Scientist: The target is an actinomycete protein containing a pyridoxamine 5'-phosphate oxidase N-terminal domain.

Its sequence is MTDDAVAAVIRASYVLLTTFKRDGSAVATPVWAVGDEAGLLIWTPRDTGKVKRIRRSGRVTVAPCTMRGRPTGAAVDAIAKILDTSGTLRVQEAMGRKYGWVGRTLLTLAVRRAGQDAVTGIRVDFVR

The starting minibinder, 87 residues long, is SEEEEFLEFLEQTVERYKEELPDLDYDELYNEVENDPELEEIMEELYEQFFEMYKNGELDFEFFLEFDPEFMGQTLYALFQLFKKKQ

This is the structural model for those sequences.
Amino acid sequence: MTDDAVAAVIRASYVLLTTFKRDGSAVATPVWAVGDEAGLLIWTPRDTGKVKRIRRSGRVTVAPCTMRGRPTGAAVDAIAKILDTSGTLRVQEAMGRKYGWVGRTLLTLAVRRAGQDAVTGIRVDFVR
Amino acid sequence: SEEEEFLEFLEQTVERYKEELPDLDYDELYNEVENDPELEEIMEELYEQFFEMYKNGELDFEFFLEFDPEFMGQTLYALFQLFKKKQ
């Protein structure tokens, strides 16, 4: 795992998040993420298989990907943690700060559609 | 008019999303808005914000790529469908 691979994931617009079933098989989904200096913040629907799998085991991989989820760079090992309500709100605030007034309106739209209780933040930290 | 150009830009952008995500349910948000006046108000605000950005040269396809593609594809489709009828 190289600094170049981590940097590519942090800068990517689309990230392919791979989680694992109990039998070890992989499930990959593209997700919306914002990077910071040390990791990723993900905002996603709560009642999904990826969230259940992360609650059981935080071991994941992340890779930069196309809009369709085709990997464009190397997969990087990482640890994912499902955030509580206050952590989820902090992710939403961070996304709003990155994208400004329009981003806040888009987040308001998304939350109105799904309900605040229907979404969750995920913190992803890279393994050294 | 500038608004007609903006609506054409939205239509072309939605077609680019459909090329990449052909199996997405583009009608989902649009149908939700028809039954929820609060969603309609949010969509009206978003339309005005995007139109202002378009007029200022700040709105292009690369801007939309910063957001979740399924969410943005549904949003752009709903904006086009809702506001093409007001012309």

What is the site like?

Colleague: A helical stretch of the target, from Tyr99 to Arg113, is largely hydrophobic and ends in two arginines. Beside it lie Tyr14 and Trp32 on strands, and Ser13, Met67 and Arg68 in loops. All the structures and binding effects here come from computation, not experiment.

Scientist: Comment on whether the binder substitutions Ile42Met, Gln49Phe and Pro69Leu favor binding.

Colleague: They strongly disfavor predicted binding. Originally, Ile42 in helix 3 rests on the target's Thr108, Leu109 and Arg112, Gln49 hydrogen-bonds to Thr105, and Pro69 meets Tyr14 and Met67. The new design cannot be placed reliably, so the cause is unclear.

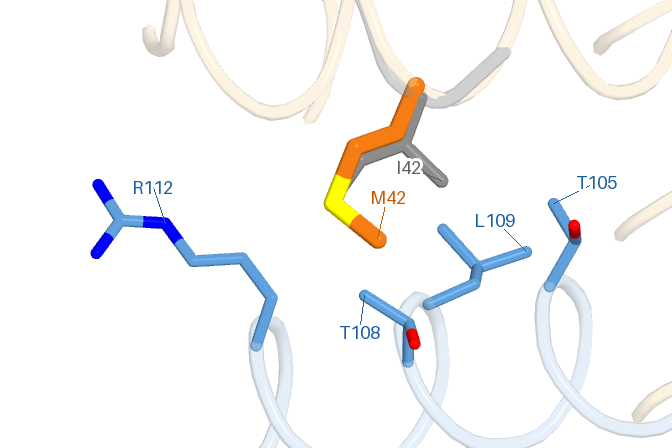
Ile42Met, overlaid on the earlier pose near Thr108, Leu109 and Arg112, with the old side chain gray, the new one orange and target residues blue. Throughout, dashed lines are the polar contacts of just the one model drawn; the text follows the consensus of the predictions, so the two can differ.

Scientist: Do Leu21Phe, Glu66Ser and Met72Leu impair binding?

Colleague: No, predicted binding is left intact. Phe21 still meets the target's Met67, while Leu72 only grazes Leu106. Ser66 keeps the backbone hydrogen bonds to Trp32 and Tyr99, which need no glutamate side chain. With no gain, the starting sequence remains the working design.

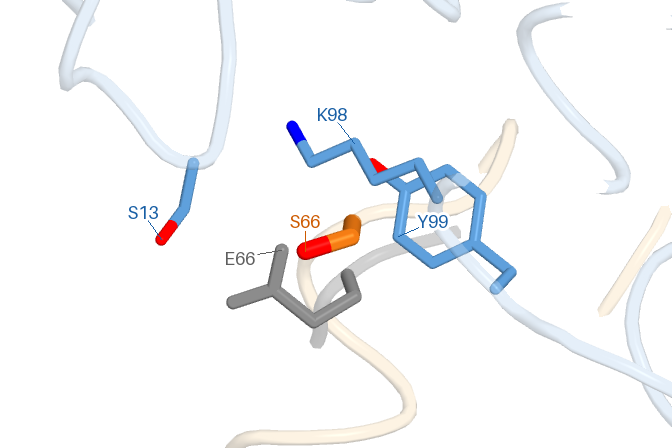
Glu66Ser beside the target's Ser13, Lys98 and Tyr99.

Scientist: What do Leu21Ile, Glu28Lys and Phe67Met do to affinity?

Colleague: Nothing meaningful; predicted affinity holds steady. Ile21 loses contact with the target's Met67, and position 28 hardly reaches Arg113 with either charge. In the binder's loop, methionine covers Trp32, Tyr99 and Leu106 as Phe67 does, so a long hydrophobic side chain seems an adequate substitute.

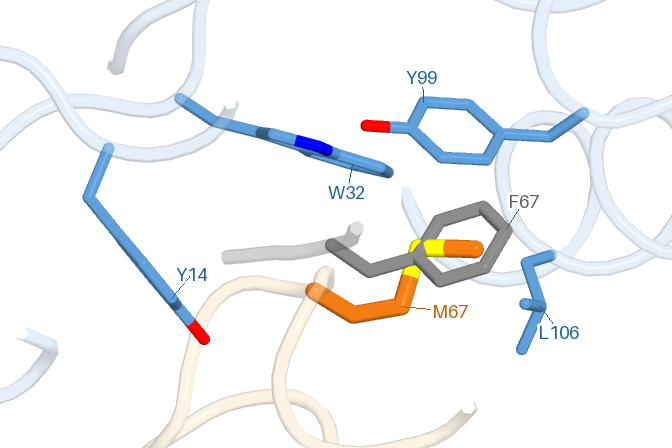
Phe67Met among the target's Tyr14, Trp32, Tyr99 and Leu106.

Scientist: Do Phe50Lys, Glu66Gln and Phe67Leu favor or disfavor binding?

Colleague: They disfavor it in the prediction. Lys50 still touches the target's Val102, but brings a charge to a hydrophobic surface, a plausible cost. Gln66 loses the backbone hydrogen bond to Tyr99, and Leu67 keeps phenylalanine's partners with a smaller side chain. The three effects can't be separated.

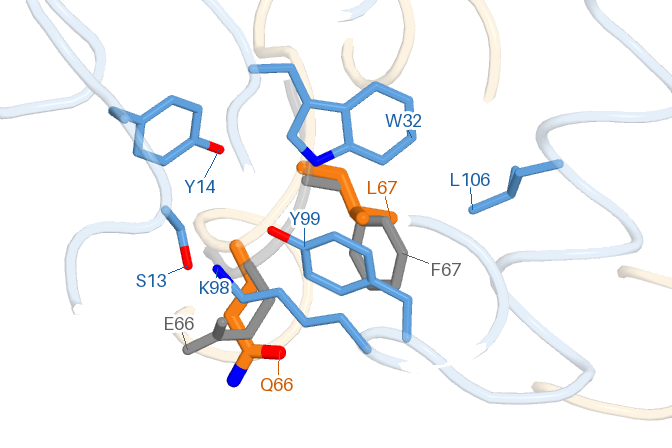
Glu66Gln and Phe67Leu near the target's Ser13, Trp32, Tyr99 and Leu106.

Scientist: Is binding impaired by Phe63Tyr, Glu66Gln and Thr75Val?

Colleague: No, predicted binding improves, and this becomes the working design. Tyr63 stays on the target's Val102, and Gln66 lies against Tyr99 without the earlier backbone hydrogen bonds. In helix 5, Val75 replaces threonine's hydroxyl with a methyl and shifts from Leu109 to Leu106. That may suit these leucines better, though no substitution is tested alone.

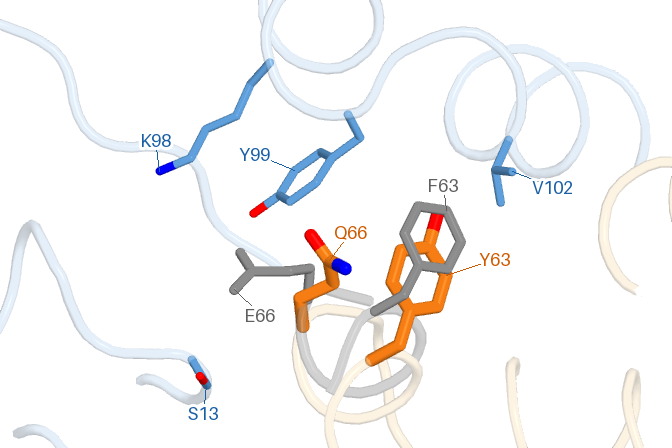
Glu66Gln and Phe63Tyr with the target's Tyr99 and Val102.

Scientist: How do Glu28Arg, Glu32Ala and Pro69Asp affect affinity?

Colleague: They lower predicted affinity sharply. In the working design, both helix 2 glutamates form salt bridges with the target's Arg113. Ala32 loses that contact, and Arg28 puts like charges together. Asp69 also gives up proline's contacts with Tyr14 and Met67, so both electrostatics and packing probably suffer.

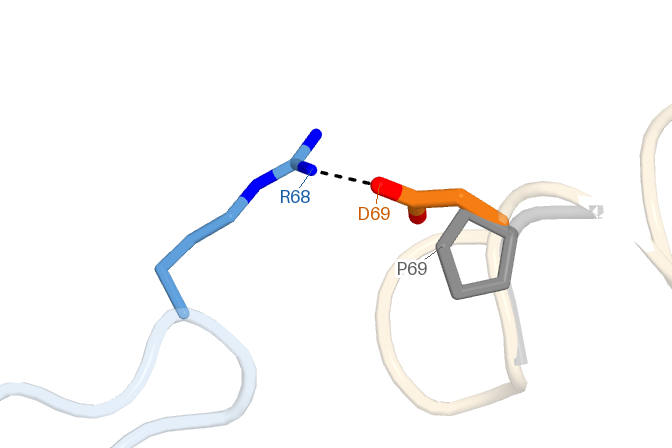
Pro69Asp near the target's Arg68, with the earlier binder overlaid on the new pose.

Scientist: Comment on Tyr17Met, Glu28Tyr and Glu38Asp.

Colleague: They disfavor modelled binding. Position 17 keeps its contact with the target's Met67. Tyr28 leans on Arg113 but cannot form a salt bridge, and the shorter Asp38 scarcely reaches Arg112. Losing two ion pairs at once may explain the decline.

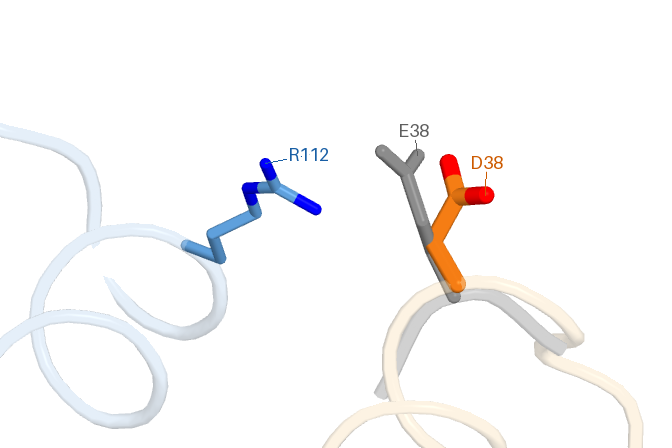
Glu38Asp beside the target's Arg112.

Scientist: Do Glu38Arg, Ile42Leu and Phe61Tyr weaken binding?

Colleague: No, predicted binding is about the same. Leu42 keeps isoleucine's contacts with the target's Thr108, Leu109 and Arg112, and position 61 remains peripheral. Arg38 gives up the salt bridge to Arg112, which suggests that this pair is dispensable and the previous decline owes more to position 28 or 17.

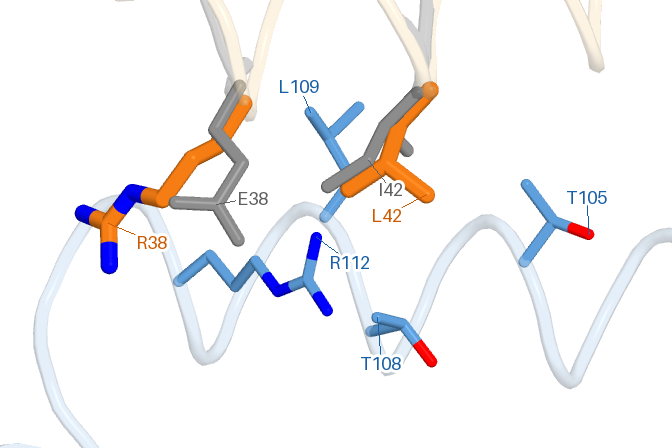
Ile42Leu and Glu38Arg near the target's Thr108, Leu109 and Arg112.

Scientist: What happens to affinity with Phe61Tyr, Leu65His and Asp68Glu?

Colleague: Predicted affinity holds steady. Tyr61 only brushes the target's Met67. His65, in helix 4, stays against Tyr14 without leucine's backbone hydrogen bond, and Glu68 keeps both aspartate's charge and its contact with Trp32. The working design is unchanged.

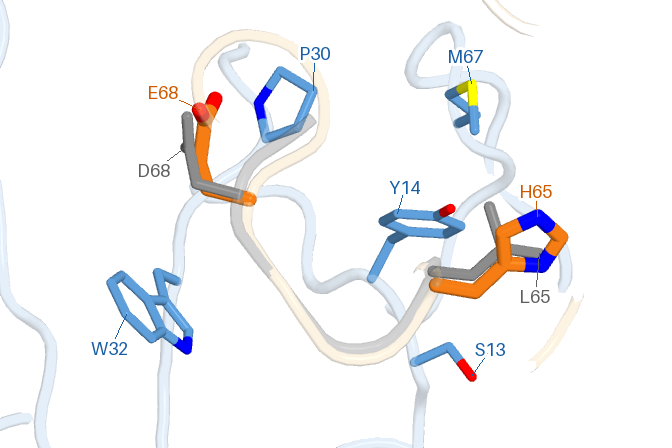
Leu65His and Asp68Glu near the target's Tyr14, Trp32 and Met67.

Scientist: Do Leu65His, Phe67Leu and Asp68Ala help or hinder binding?

Colleague: They hinder it in the prediction. His65 moves from the target's Tyr14 to Met67, and Ala68 still touches Trp32. Leu67 keeps Tyr99 and Leu106 but loses Trp32 and Val102. Since His65 is tolerated in the previous design, suspicion falls on the smaller residue at 67 or the lost charge at 68.

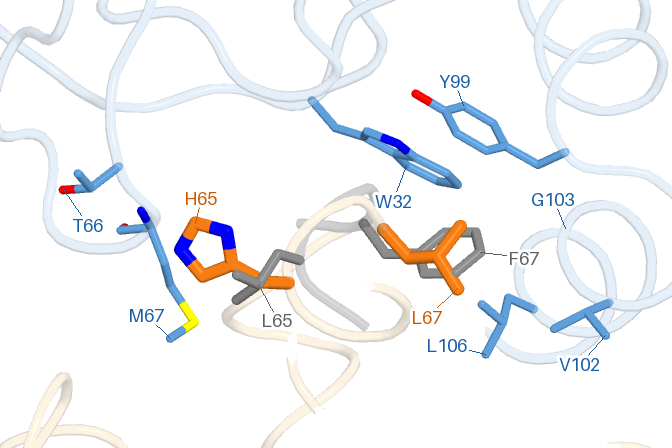
Phe67Leu and Leu65His among the target's Trp32, Met67, Tyr99, Val102 and Leu106.

Scientist: Do Tyr17Ser, Leu39Ala and Leu46Ile impair binding?

Colleague: Yes, predicted binding is severely impaired. In the working design, Tyr17 covers the target's Met67, Leu39 lies along Arg112 and Arg113, and Leu46 meets Thr105 and Leu106. Two side chains shrink and the third changes its branching, which could loosen packing, but no dependable pose emerges to check.

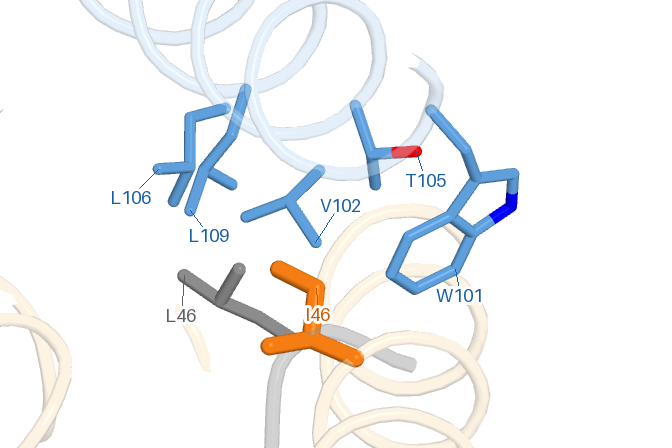
Leu46Ile near the target's Thr105 and Leu106.

Scientist: What do Glu20Leu, Ile42Asn and Gln66Asp do to affinity?

Colleague: They greatly lower predicted affinity. Leu20 loses the salt bridge to the target's Arg68. Asn42 hydrogen-bonds to Arg112, but leaves Thr108 and sets a polar amide against Leu109. Asp66 gains hydrogen bonds to Ser13, Trp32 and Tyr99. Evidently the new bonds don't compensate, perhaps because polar groups are costly to bury.

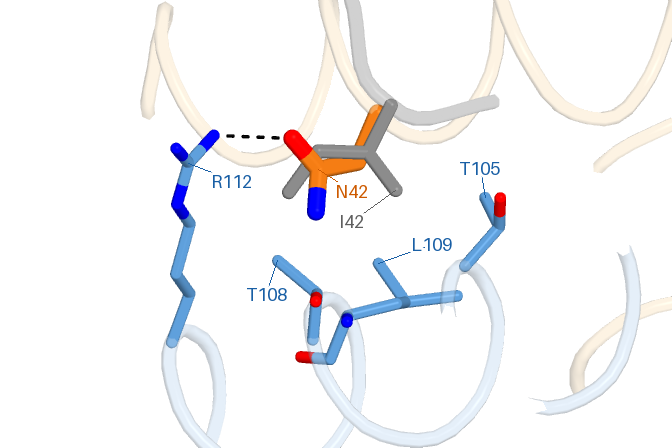
Ile42Asn beside the target's Thr108, Leu109 and Arg112.

Scientist: Comment on whether Leu29Phe, Met43Tyr and Phe67Thr favor binding.

Colleague: They strongly disfavor predicted binding, and the pose becomes uncertain. Beforehand, Leu29 touches the target's Arg113, Met43 touches Leu109, and Phe67 spans Trp32, Tyr99, Val102 and Leu106. Threonine may be too small and polar for that patch, or tyrosine too bulky at 43.

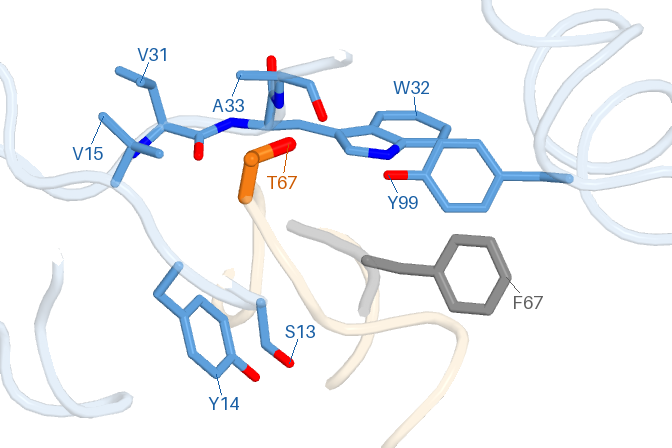
Phe67Thr, overlaid on the earlier pose near the target's Tyr14, Trp32 and Tyr99.

Scientist: Do Leu29Phe, Met43Ile and Phe71Trp impair binding?

Colleague: No, predicted binding improves greatly, and this becomes the working design. Phe29 stays on the target's Arg113, and Ile43 on Leu109. In helix 5, Trp71 retains Leu106, Leu109 and Ala110, reaches Arg113 and hydrogen-bonds to the backbone of Leu106. Its larger ring and indole NH offer an attractive explanation, though the gain belongs to the trio. Phe29 also looks unlikely to have caused the previous loss.

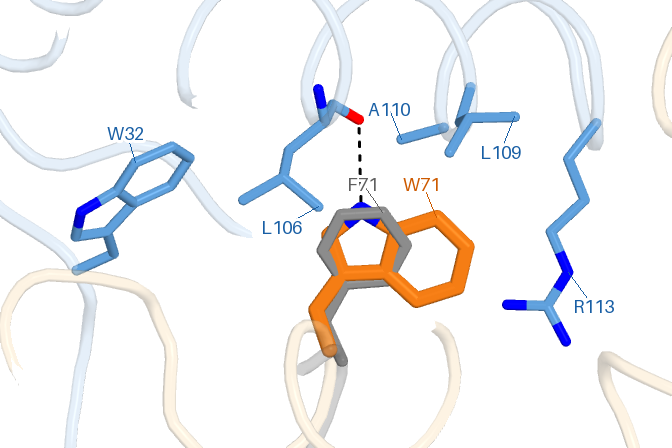
Phe71Trp among the target's Leu106, Leu109, Ala110 and Arg113.

Scientist: How does affinity respond to Leu21Met, Gln66Asp and Phe67Lys?

Colleague: Predicted affinity falls steeply, with no trustworthy pose. In the working design, Leu21 touches the target's Met67, Gln66 rests on Tyr99, and Phe67 fits against Tyr99, Val102, Gly103 and Leu106. Lysine would bring a charge into that hydrophobic patch, though Asp66, now in two much weaker designs, may contribute.

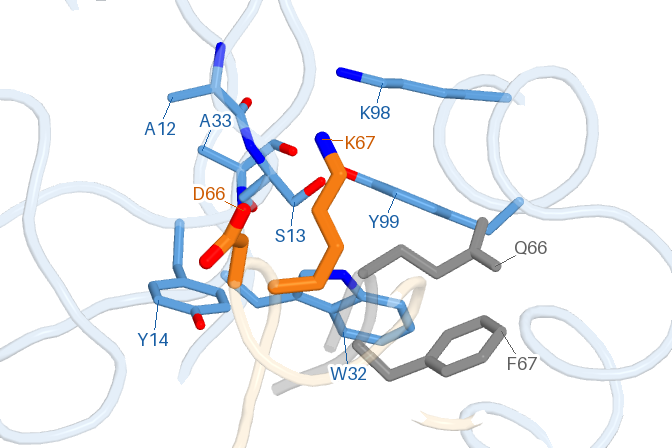
Phe67Lys and Gln66Asp, overlaid on the earlier pose near the target's Ser13, Trp32 and Tyr99.

Scientist: Do Glu19Trp, Leu39Met and Asp68Phe favor or disfavor binding?

Colleague: They strongly disfavor modelled binding. Trp19 keeps the backbone hydrogen bond to the target's Arg68, Met39 adds Leu109, and Phe68 adds Val31 beside Trp32. Elsewhere, Phe67 loses Gly103 and Val75 loses Leu109. These modest shifts don't explain so large a drop.

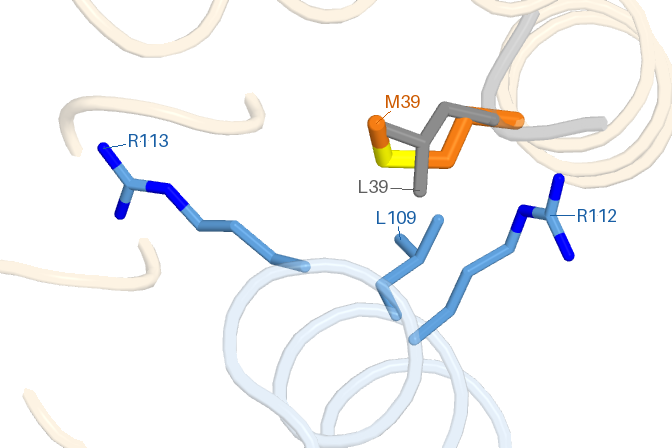
Leu39Met beside the target's Leu109, Arg112 and Arg113.

Scientist: Is binding impaired by Phe67Tyr, Pro69Trp and Trp71Phe?

Colleague: Yes, predicted binding is badly impaired, and the binder cannot be positioned with confidence. Tyr67 adds a hydroxyl at a hydrophobic patch, Trp69 replaces the compact proline against the target's Tyr14 and Met67, and Phe71 cannot donate the hydrogen bond to Leu106. Earlier designs dock with Phe71, so that reversal alone seems an insufficient explanation.

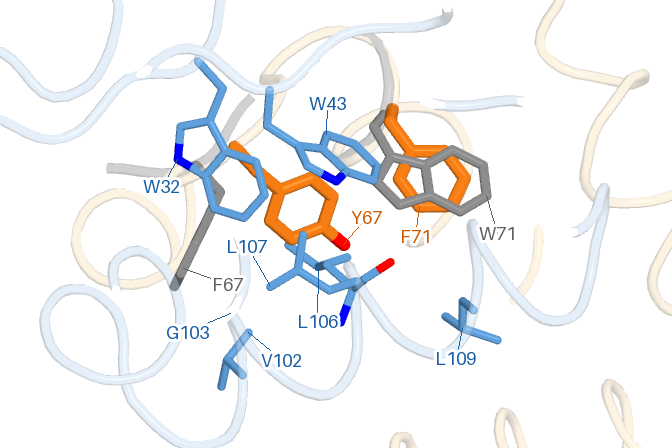
Phe67Tyr and Trp71Phe, overlaid on the earlier pose near the target's Val102, Leu106 and Leu109.

Scientist: Which design is best overall?

Colleague: The one carrying Leu29Phe, Met43Ile, Phe63Tyr, Glu66Gln, Phe71Trp and Thr75Val. It is predicted to bind far better than the start, with a confidently modelled interface.

Its sequence is SEEEEFLEFLEQTVERYKEELPDLDYDEFYNEVENDPELEEIIEELYEQFFEMYKNGELDFEYFLQFDPEWMGQVLYALFQLFKKKQ

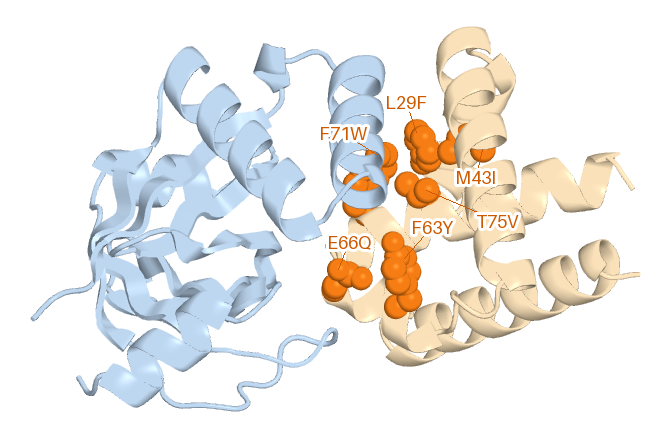
The final complex, with the target pale blue, the binder pale orange and side chains that differ from the start as orange spheres.

Scientist: What does this target want from a binder?

Colleague: The predictions favor hydrophobic coverage of the target's helix from Tyr99 to Ala110. On the binder, that means phenylalanine at 67, with methionine tolerated, tryptophan at 71, and aliphatic side chains at 42, 43, 46 and 75. Aromatic residues at 50 and 63 cover the target's Val102, and the binder's Pro69 meets Tyr14 and Met67. At the edges, they favor glutamates at 28 and 32 facing the target's Arg113 and at 20 facing Arg68, while the acid at 38 appears optional.

Because substitutions come in groups, the cautions are inferences. The predictions argue against replacing Pro69, putting small or polar residues at 67, asparagine at 42 or aspartate at 66, removing the acid at 68, and stripping the acidic partners from the target's Arg113.